A minibinder against a hemerythrin domain-containing protein

The starting design was an 81-residue minibinder that laid two helices against a largely helical target, a hemerythrin domain-containing protein from a Deltaproteobacteria bacterium. All structures and binding outcomes here were computed, and none was checked by experiment.

Target sequence: MLDLIDTLHAQHDEIAQIVDRVNDATTRGDVESVAKELDALATAVLAHLEVEDSRLYPALTRAAERTQLEVPAKIARTYEHNMQTISIALKAFLEKYSHSFVLDDFKRDWPLVCQLLTDRIASEEQTLYPLYTSWVGGET

Starting design: SEEREAILELIRQLKKFLRPQKEPNEKLAKKLEEQIKARKKEGKPGGSDVFYIFLEVVRSNIKLAEEVLRELEKWIKELEE

The two are predicted to dock like this:
Amino acid sequence: MLDLIDTLHAQHDEIAQIVDRVNDATTRGDVESVAKELDALATAVLAHLEVEDSRLYPALTRAAERTQLEVPAKIARTYEHNMQTISIALKAFLEKYSHSFVLDDFKRDWPLVCQLLTDRIASEEQTLYPLYTSWVGGET
Amino acid sequence: SEEREAILELIRQLKKFLRPQKEPNEKLAKKLEEQIKARKKEGKPGGSDVFYIFLEVVRSNIKLAEEVLRELEKWIKELEE
């Protein structure tokens, strides 16, 4: 239980570090490093989603079933659906910038990705993970 | 009970985070809509697939906040019994 949330936080820290490296490479105009760090970002995000999909959401579903509480399950499903929308956006962005690209186009698009990812990470840490800790660690 | 009070405190914390989320996402949606319109006006692809897709994410974020807040209010009413 604590190991799962600790793992998810560590993955968020790793993602944040990769974002910082993309920002640094962008400032330097180092397109090759931007592409390299974007590949690292895709890998880290996919690994993070796999942990959530294989451990977090199933545990929330099982807890809701044991307690017959529909609200926790509905909230988890709402977050999961929102993440699917975000995943589509990230995939489209990464595909656009997976080959040669114009740095000015990247500079236009990238801050939006940073904001969306940061907002989602904050939402997970402030809402979804506390729900997991509360529901899986104890029941009403 | 202690368990009931812990859940109510959790709900309070979640509402405190979620309530202010709608306005920033609405502002971002307006900015994206303006950028799409401006690019069309300049003869550029105003519908960059990235801007449209991010607009859908922003709208999804608004829906997320609204839906979760609604469910938390429902949870409070259930706990009052």

The binder's first helix ran from target P130 and L131, past T127, to L112 and R108. Its second helix made the broader contact. There, binder F54 and V57 sat in a hydrophobic patch around target L116, S60 and N61 hydrogen-bonded to target N82, and L64, V68 and W75 continued along target Y79, I75 and W135. Every substitution below is in the binder, and each design was made from and compared with the best so far, called the working design.

The first design combined L14S and F51Q. L14 had rested on target T127, and F51 on target R108. On assessment, the binder was predicted to underperform the starting design, which was kept. S14 still met T127, but Q51 only grazed R108, and binder F17 and L18 lost touch with T127. Replacing hydrophobic side chains with polar ones probably reduced the surface buried.

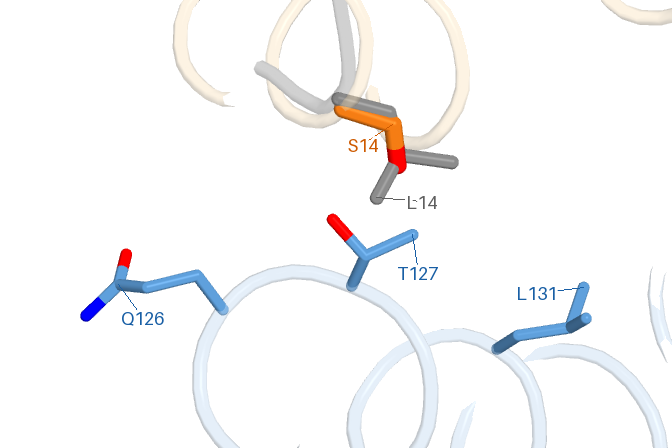
L14S beside target Q126, T127 and L131, with the old side chain gray, the new one orange and target residues blue. Here and below, any dashes link polar atoms that lie close in one sampled model; a bond that most other predictions lack is treated as absent in the text.

Next came F17L and V57A. F17 had covered target A122, S123, Q126 and T127, and V57 had touched target T85, I86 and L116. With both in place, predicted binding fell sharply. L17 reached only Q126, and binder L10 left target P130 and L131. A57 kept its neighbours but presumably filled the space poorly. New hydrogen bonds from binder Q21 to target S123 and Q126 did not make up the loss.

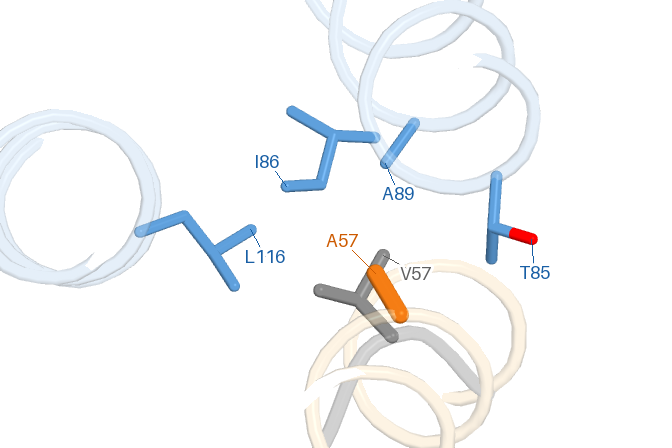
V57A with target T85, I86, A89 and L116.

The L28I and F51L variant altered residues that had lain against target L112 and R108, respectively. It was modelled as neither stronger nor weaker, and was not kept. I28 shifted to target Q115, and L51 just brushed L112, suggesting that neither original contact was essential.

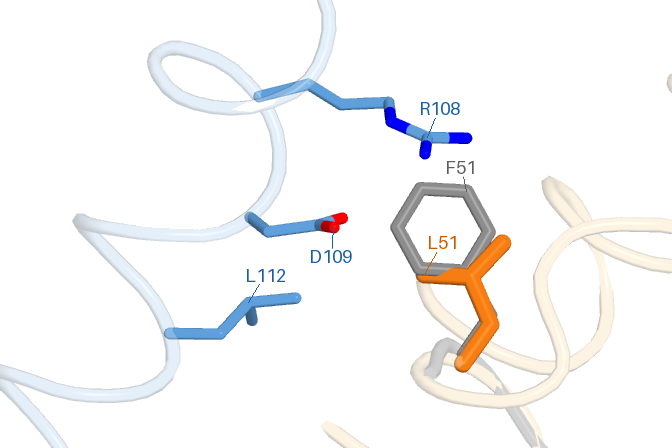
F51L with target R108, D109 and L112.

F17L was then paired with E71W. Besides the ring spanning target A122 to T127, this replaced a glutamate that touched target I75 and formed a salt bridge with target K74. The binder was predicted to underperform the working design. L17 again met only Q126, while W71 lay against target V71 and K74, without the charge pair or the I75 contact. Either substitution could have been responsible.

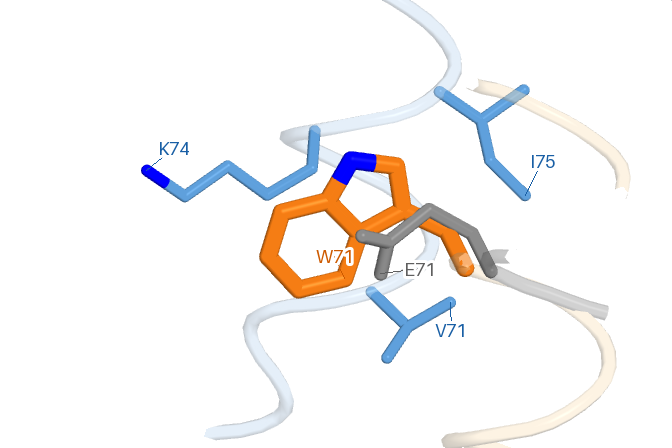
E71W with target V71, K74 and I75.

Another design carried F17Q, V68L and E71L. F17 and E71 had the contacts just described, and V68 had sat against target I75, T78 and Y79. Computed binding stayed level, so the working design remained. Q17 scarcely reached Q126, L68 kept I75 and Y79, and L71 kept K74 and I75. Binder K74 and E78 picked up target E70 and L69. Both the ring and the salt bridge could apparently be spared here, perhaps because other contacts compensated.

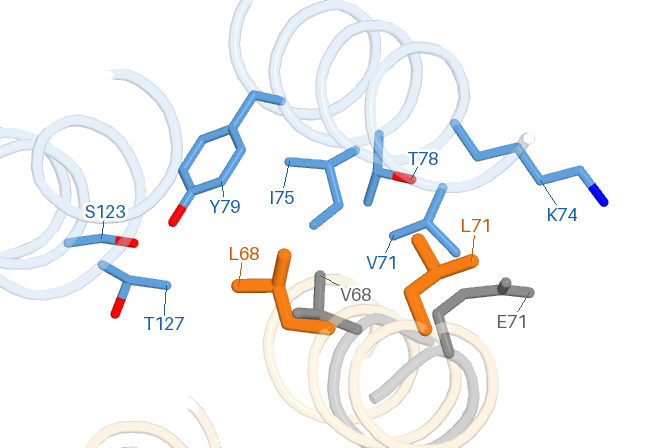
E71L and V68L with target V71, K74, I75, T78, Y79, S123 and T127.

The L10W, L28F and L32F variant put aromatic rings along the first helix. L10 had touched target P130 and L131, and the other two leucines target L112. It was predicted to be much the weaker binder. W10 and F32 kept their partners and F28 moved to target Q115, but binder V68 lost target T78 and binder W75 lost target L131. The added bulk may have disturbed how both helices were seated.

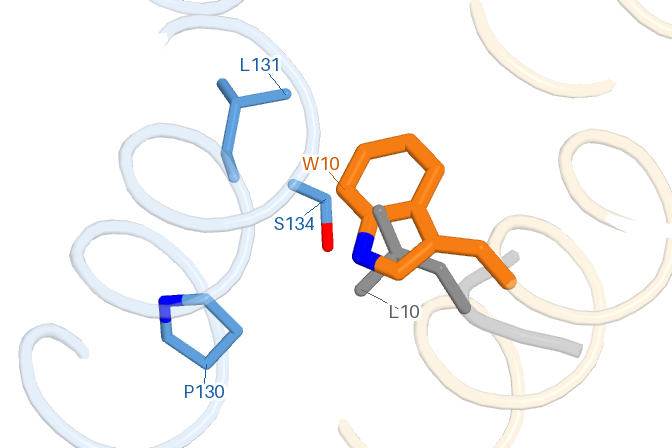
L10W with target P130, L131 and S134.

L32A and L64Y were assessed together. L32 had leaned on target L112, and L64 on target T78, Y79 and N82. The binder was predicted to underperform the working design by a wide margin. It could not be placed reliably on the target, so no new contacts could be read. A gap at 32 or crowding at 64 was plausible.

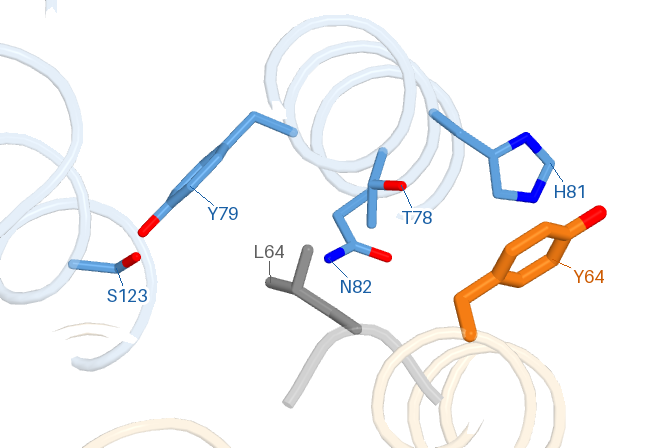
L64Y with target T78, Y79, H81, N82 and S123.

V50I and I53Y changed the beginning of the second helix, where V50 had touched target K96 and D109, and I53 target A89. With these in place, predicted binding rose, and this became the working design. I50 met target A92, F93 and D109, while Y53 spread over target I88, A89 and A92. Binder E67 also gained a hydrogen bond to target T78. The small alanines probably left room for larger side chains to cover more hydrophobic surface, though the substitutions were not tested separately.

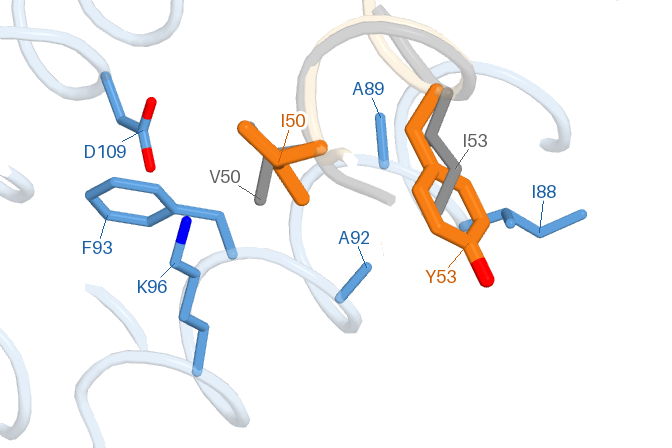
V50I and I53Y with target I88, A89, A92, F93, K96 and D109.

A variant with L10F, N61Q and E67K followed. L10 had lain on target P130 and L131, while N61 and E67 had hydrogen-bonded to target N82 and T78, respectively. It was modelled as a far weaker binder. F10 kept its partners, but both hydrogen bonds disappeared, and binder V68 came away from target T78 and Y79. The longer side chains may have unsettled the fit along the second helix.

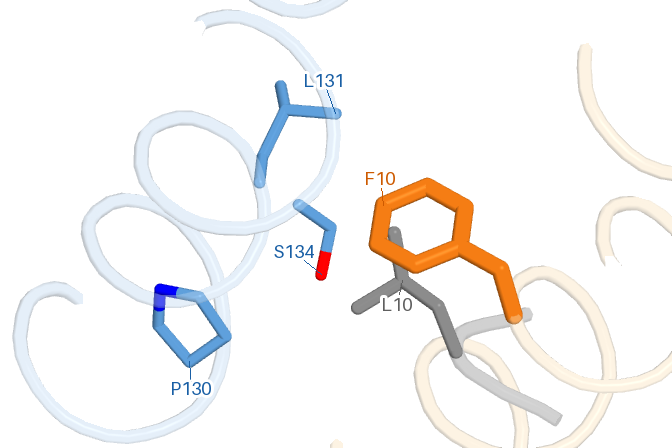
L10F with target P130, L131 and S134.

L28Y, Y53L and N61L were assessed next. L28 had by then only skimmed target L112 and Q115, Y53 had covered target I88, A89 and A92, and N61 had bonded to target N82. The binder was predicted to underperform the working design badly. Y28 settled against L112 and Q115, but L53 retained only A89, L61 made glancing contacts, and binder V68 again left target T78 and Y79. Weaker packing along the second helix likely outweighed any gain at 28.

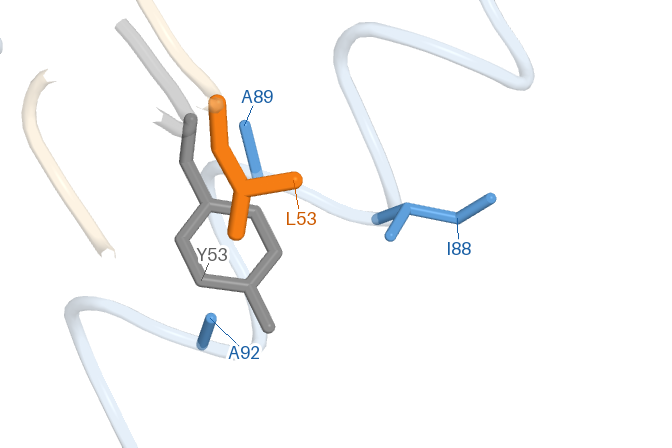
Y53L with target I88, A89 and A92.

L10K, L18F and E71Q replaced residues that had touched target P130 and L131, target T127, and target K74 and I75, in that order. With them in place, computed binding fell. F18 added target Y79, Q71 kept its neighbours, and binder K74 formed a salt bridge with target E70. However, K10 merely grazed target S134, binder F17 lost target A122 and T127, and the hydrogen bond from binder E67 vanished. Giving up the hydrophobic contact at 10 was one likely cost.

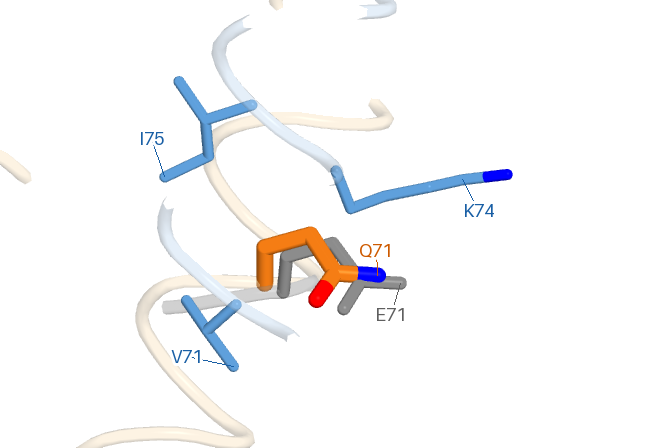
E71Q with target V71, K74 and I75.

The F17W, R39K and E71L variant was also built from the working design. F17 had spanned target A122 to T127, R39 had sat near the like-charged target R108, and E71 had touched target K74 and I75. It was predicted to be neither stronger nor weaker, and was set aside. W17 and L71 reproduced the old contacts, although binder E67 lost its hydrogen bond. K39 was still positive, so any repulsion presumably persisted.

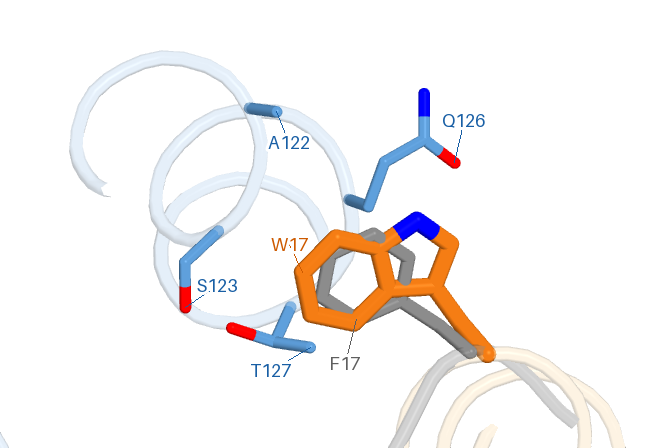
F17W with target A122, S123, Q126 and T127.

L14I, E26Q and L28K came next. L14 had rested on target T127, E26 had no steady partner, and L28 had lightly touched target L112 and Q115. The binder was predicted to outperform the working design and replaced it. I14 reached target L131 as well as T127, Q26 stayed clear of the target, and K28 formed a salt bridge with target D119. Binder L72 gained L131 as L10 lost it, and binder F17 and L18 left T127. Trading a marginal hydrophobic contact for a charge pair probably helped, although I14 may have contributed too.

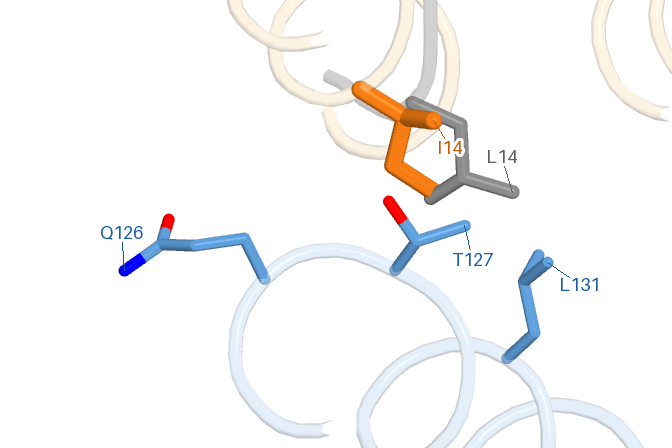
L14I with target Q126, T127 and L131.

F17W was then combined with N25Q. F17 had lain across target A122, S123 and Q126, and N25 had made no lasting contact. Predicted binding stayed level, and neither substitution was retained. W17 covered the same residues, and Q25 hydrogen-bonded to target D119. That bond may have added little because binder K28 already engaged the aspartate.

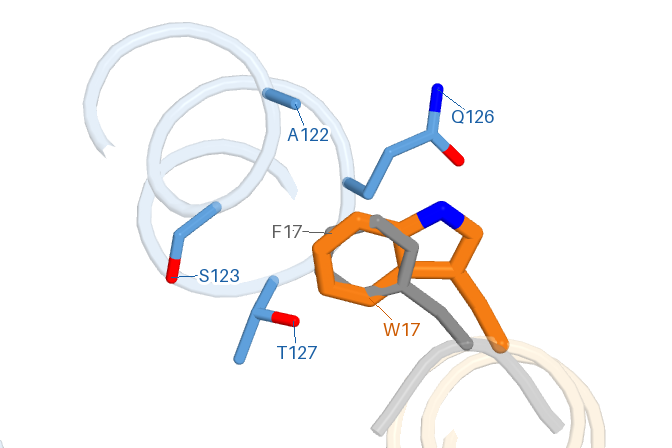
F17W with target A122, S123, Q126 and T127.

The F17W, K37A and Y52K variant changed the same ring over target A122, S123 and Q126, along with two residues lacking steady target contacts. It was modelled as neither stronger nor weaker, leaving the working design unchanged. W17 found no new partner, and A37 and K52 stayed off the target, which likely explained the tie.

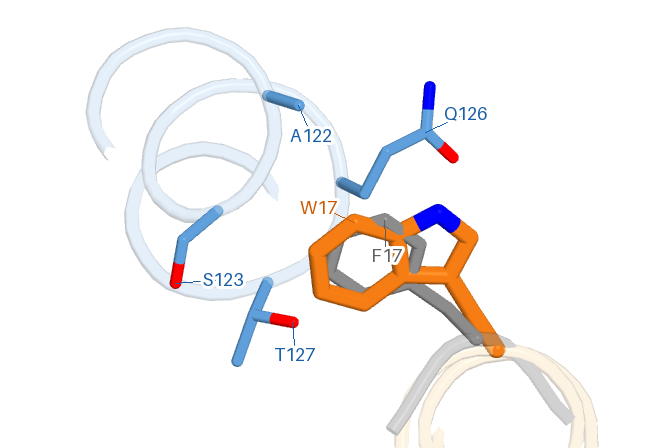
F17W alongside target A122, S123, Q126 and T127.

N61V, W75F and E78A were assessed together. N61 had bonded to target N82, W75 had touched target V71 and W135, and E78 had brushed target L69. The binder was predicted to perform like the working design, which was kept. V61 lost the hydrogen bond, but F75 and A78 both settled against L69, and binder L72 gained target I75 and W135. Extra hydrophobic contact may have offset the loss. Given the glutamine and leucine variants, compactness at 61 possibly mattered more than the bond.

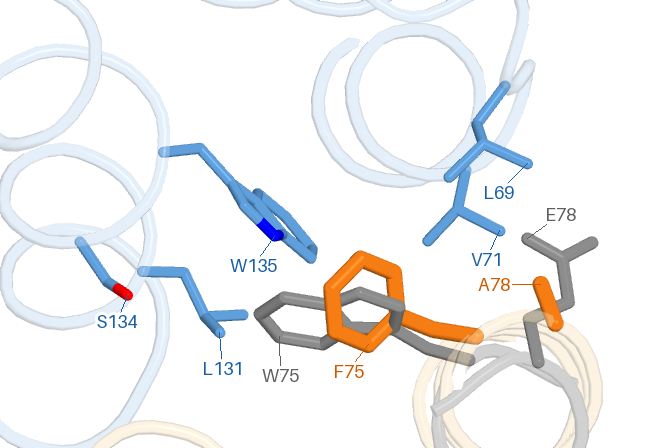
W75F and E78A with target L69, V71, L131, S134 and W135.

F17T, I50M and L72W followed. F17 had covered target A122, S123 and Q126, I50 had met target A92, F93 and D109, and L72 had touched target L131. With these in place, computed binding fell steeply. T17 kept only Q126 and binder I14 lost L131, while M50 added target K96 and W72 added target I75. Since the similarly reduced contact of Q17 had been tolerated, the contacts did not readily explain so large a drop.

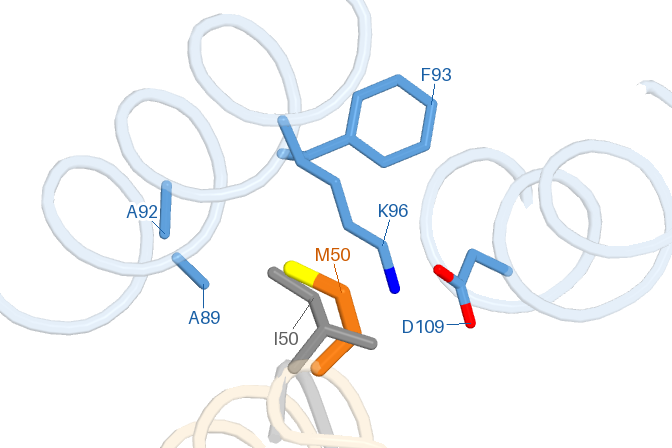
I50M with target A89, A92, F93, K96 and D109.

The Q13K and L64M variant changed a glutamine with no steady target contact and the leucine lying on target T78, Y79 and N82. It was predicted to be neither stronger nor weaker, and was not adopted. K13 stayed off the target and M64 kept the same partners. Flexible methionine probably fitted the leucine's space more easily than a rigid tyrosine could.

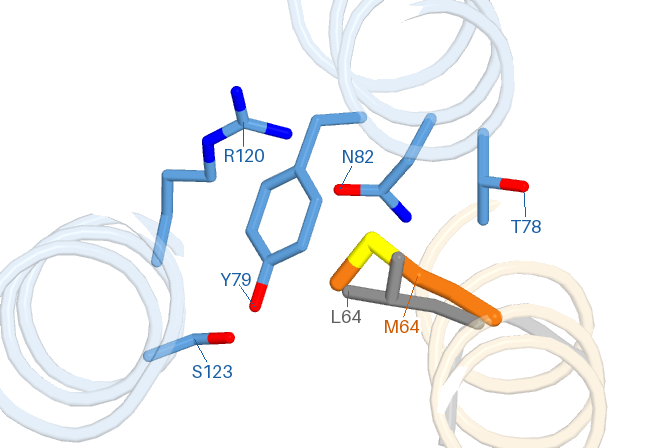
L64M with target T78, Y79, N82, R120 and S123.

The best design overall carried V50I and I53Y together with L14I, E26Q and L28K. It was predicted to bind better than the starting design, with a confidently modelled interface.

Final design: SEEREAILELIRQIKKFLRPQKEPNQKKAKKLEEQIKARKKEGKPGGSDIFYYFLEVVRSNIKLAEEVLRELEKWIKELEE

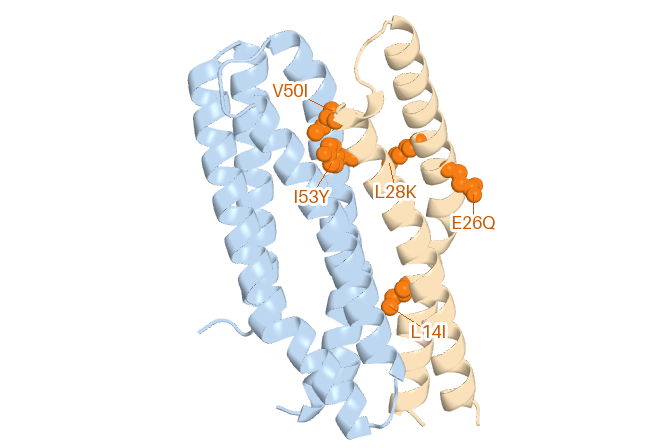
The final complex, with the target pale blue, the binder pale orange and side chains differing from the start as orange spheres.

For this target, the predictions favored a largely hydrophobic second helix: isoleucine at 50 and tyrosine at 53 over target I88 to F93, F54 (never varied) and V57 against target L116, and leucine or methionine at 64 on target T78 and Y79. Binder S60, N61 and E67 supplied hydrogen bonds to target N82 and T78, though designs lacking the bond at 61 or 67 could hold level. On the first helix, the predictions favored leucine at 10 and 32, isoleucine at 14 against target T127 and L131, and lysine at 28 facing target D119. Phenylalanine and tryptophan served about equally at 17.

Predicted binding was poorer in designs with aromatic rings at 10, 28, 32, 64, 71 or 72, alanine at 32 or 57, glutamine or leucine at 61, or polar replacements at 10, 14 or 51. Because these substitutions always came in groups, they are combinations to avoid rather than individually proven faults.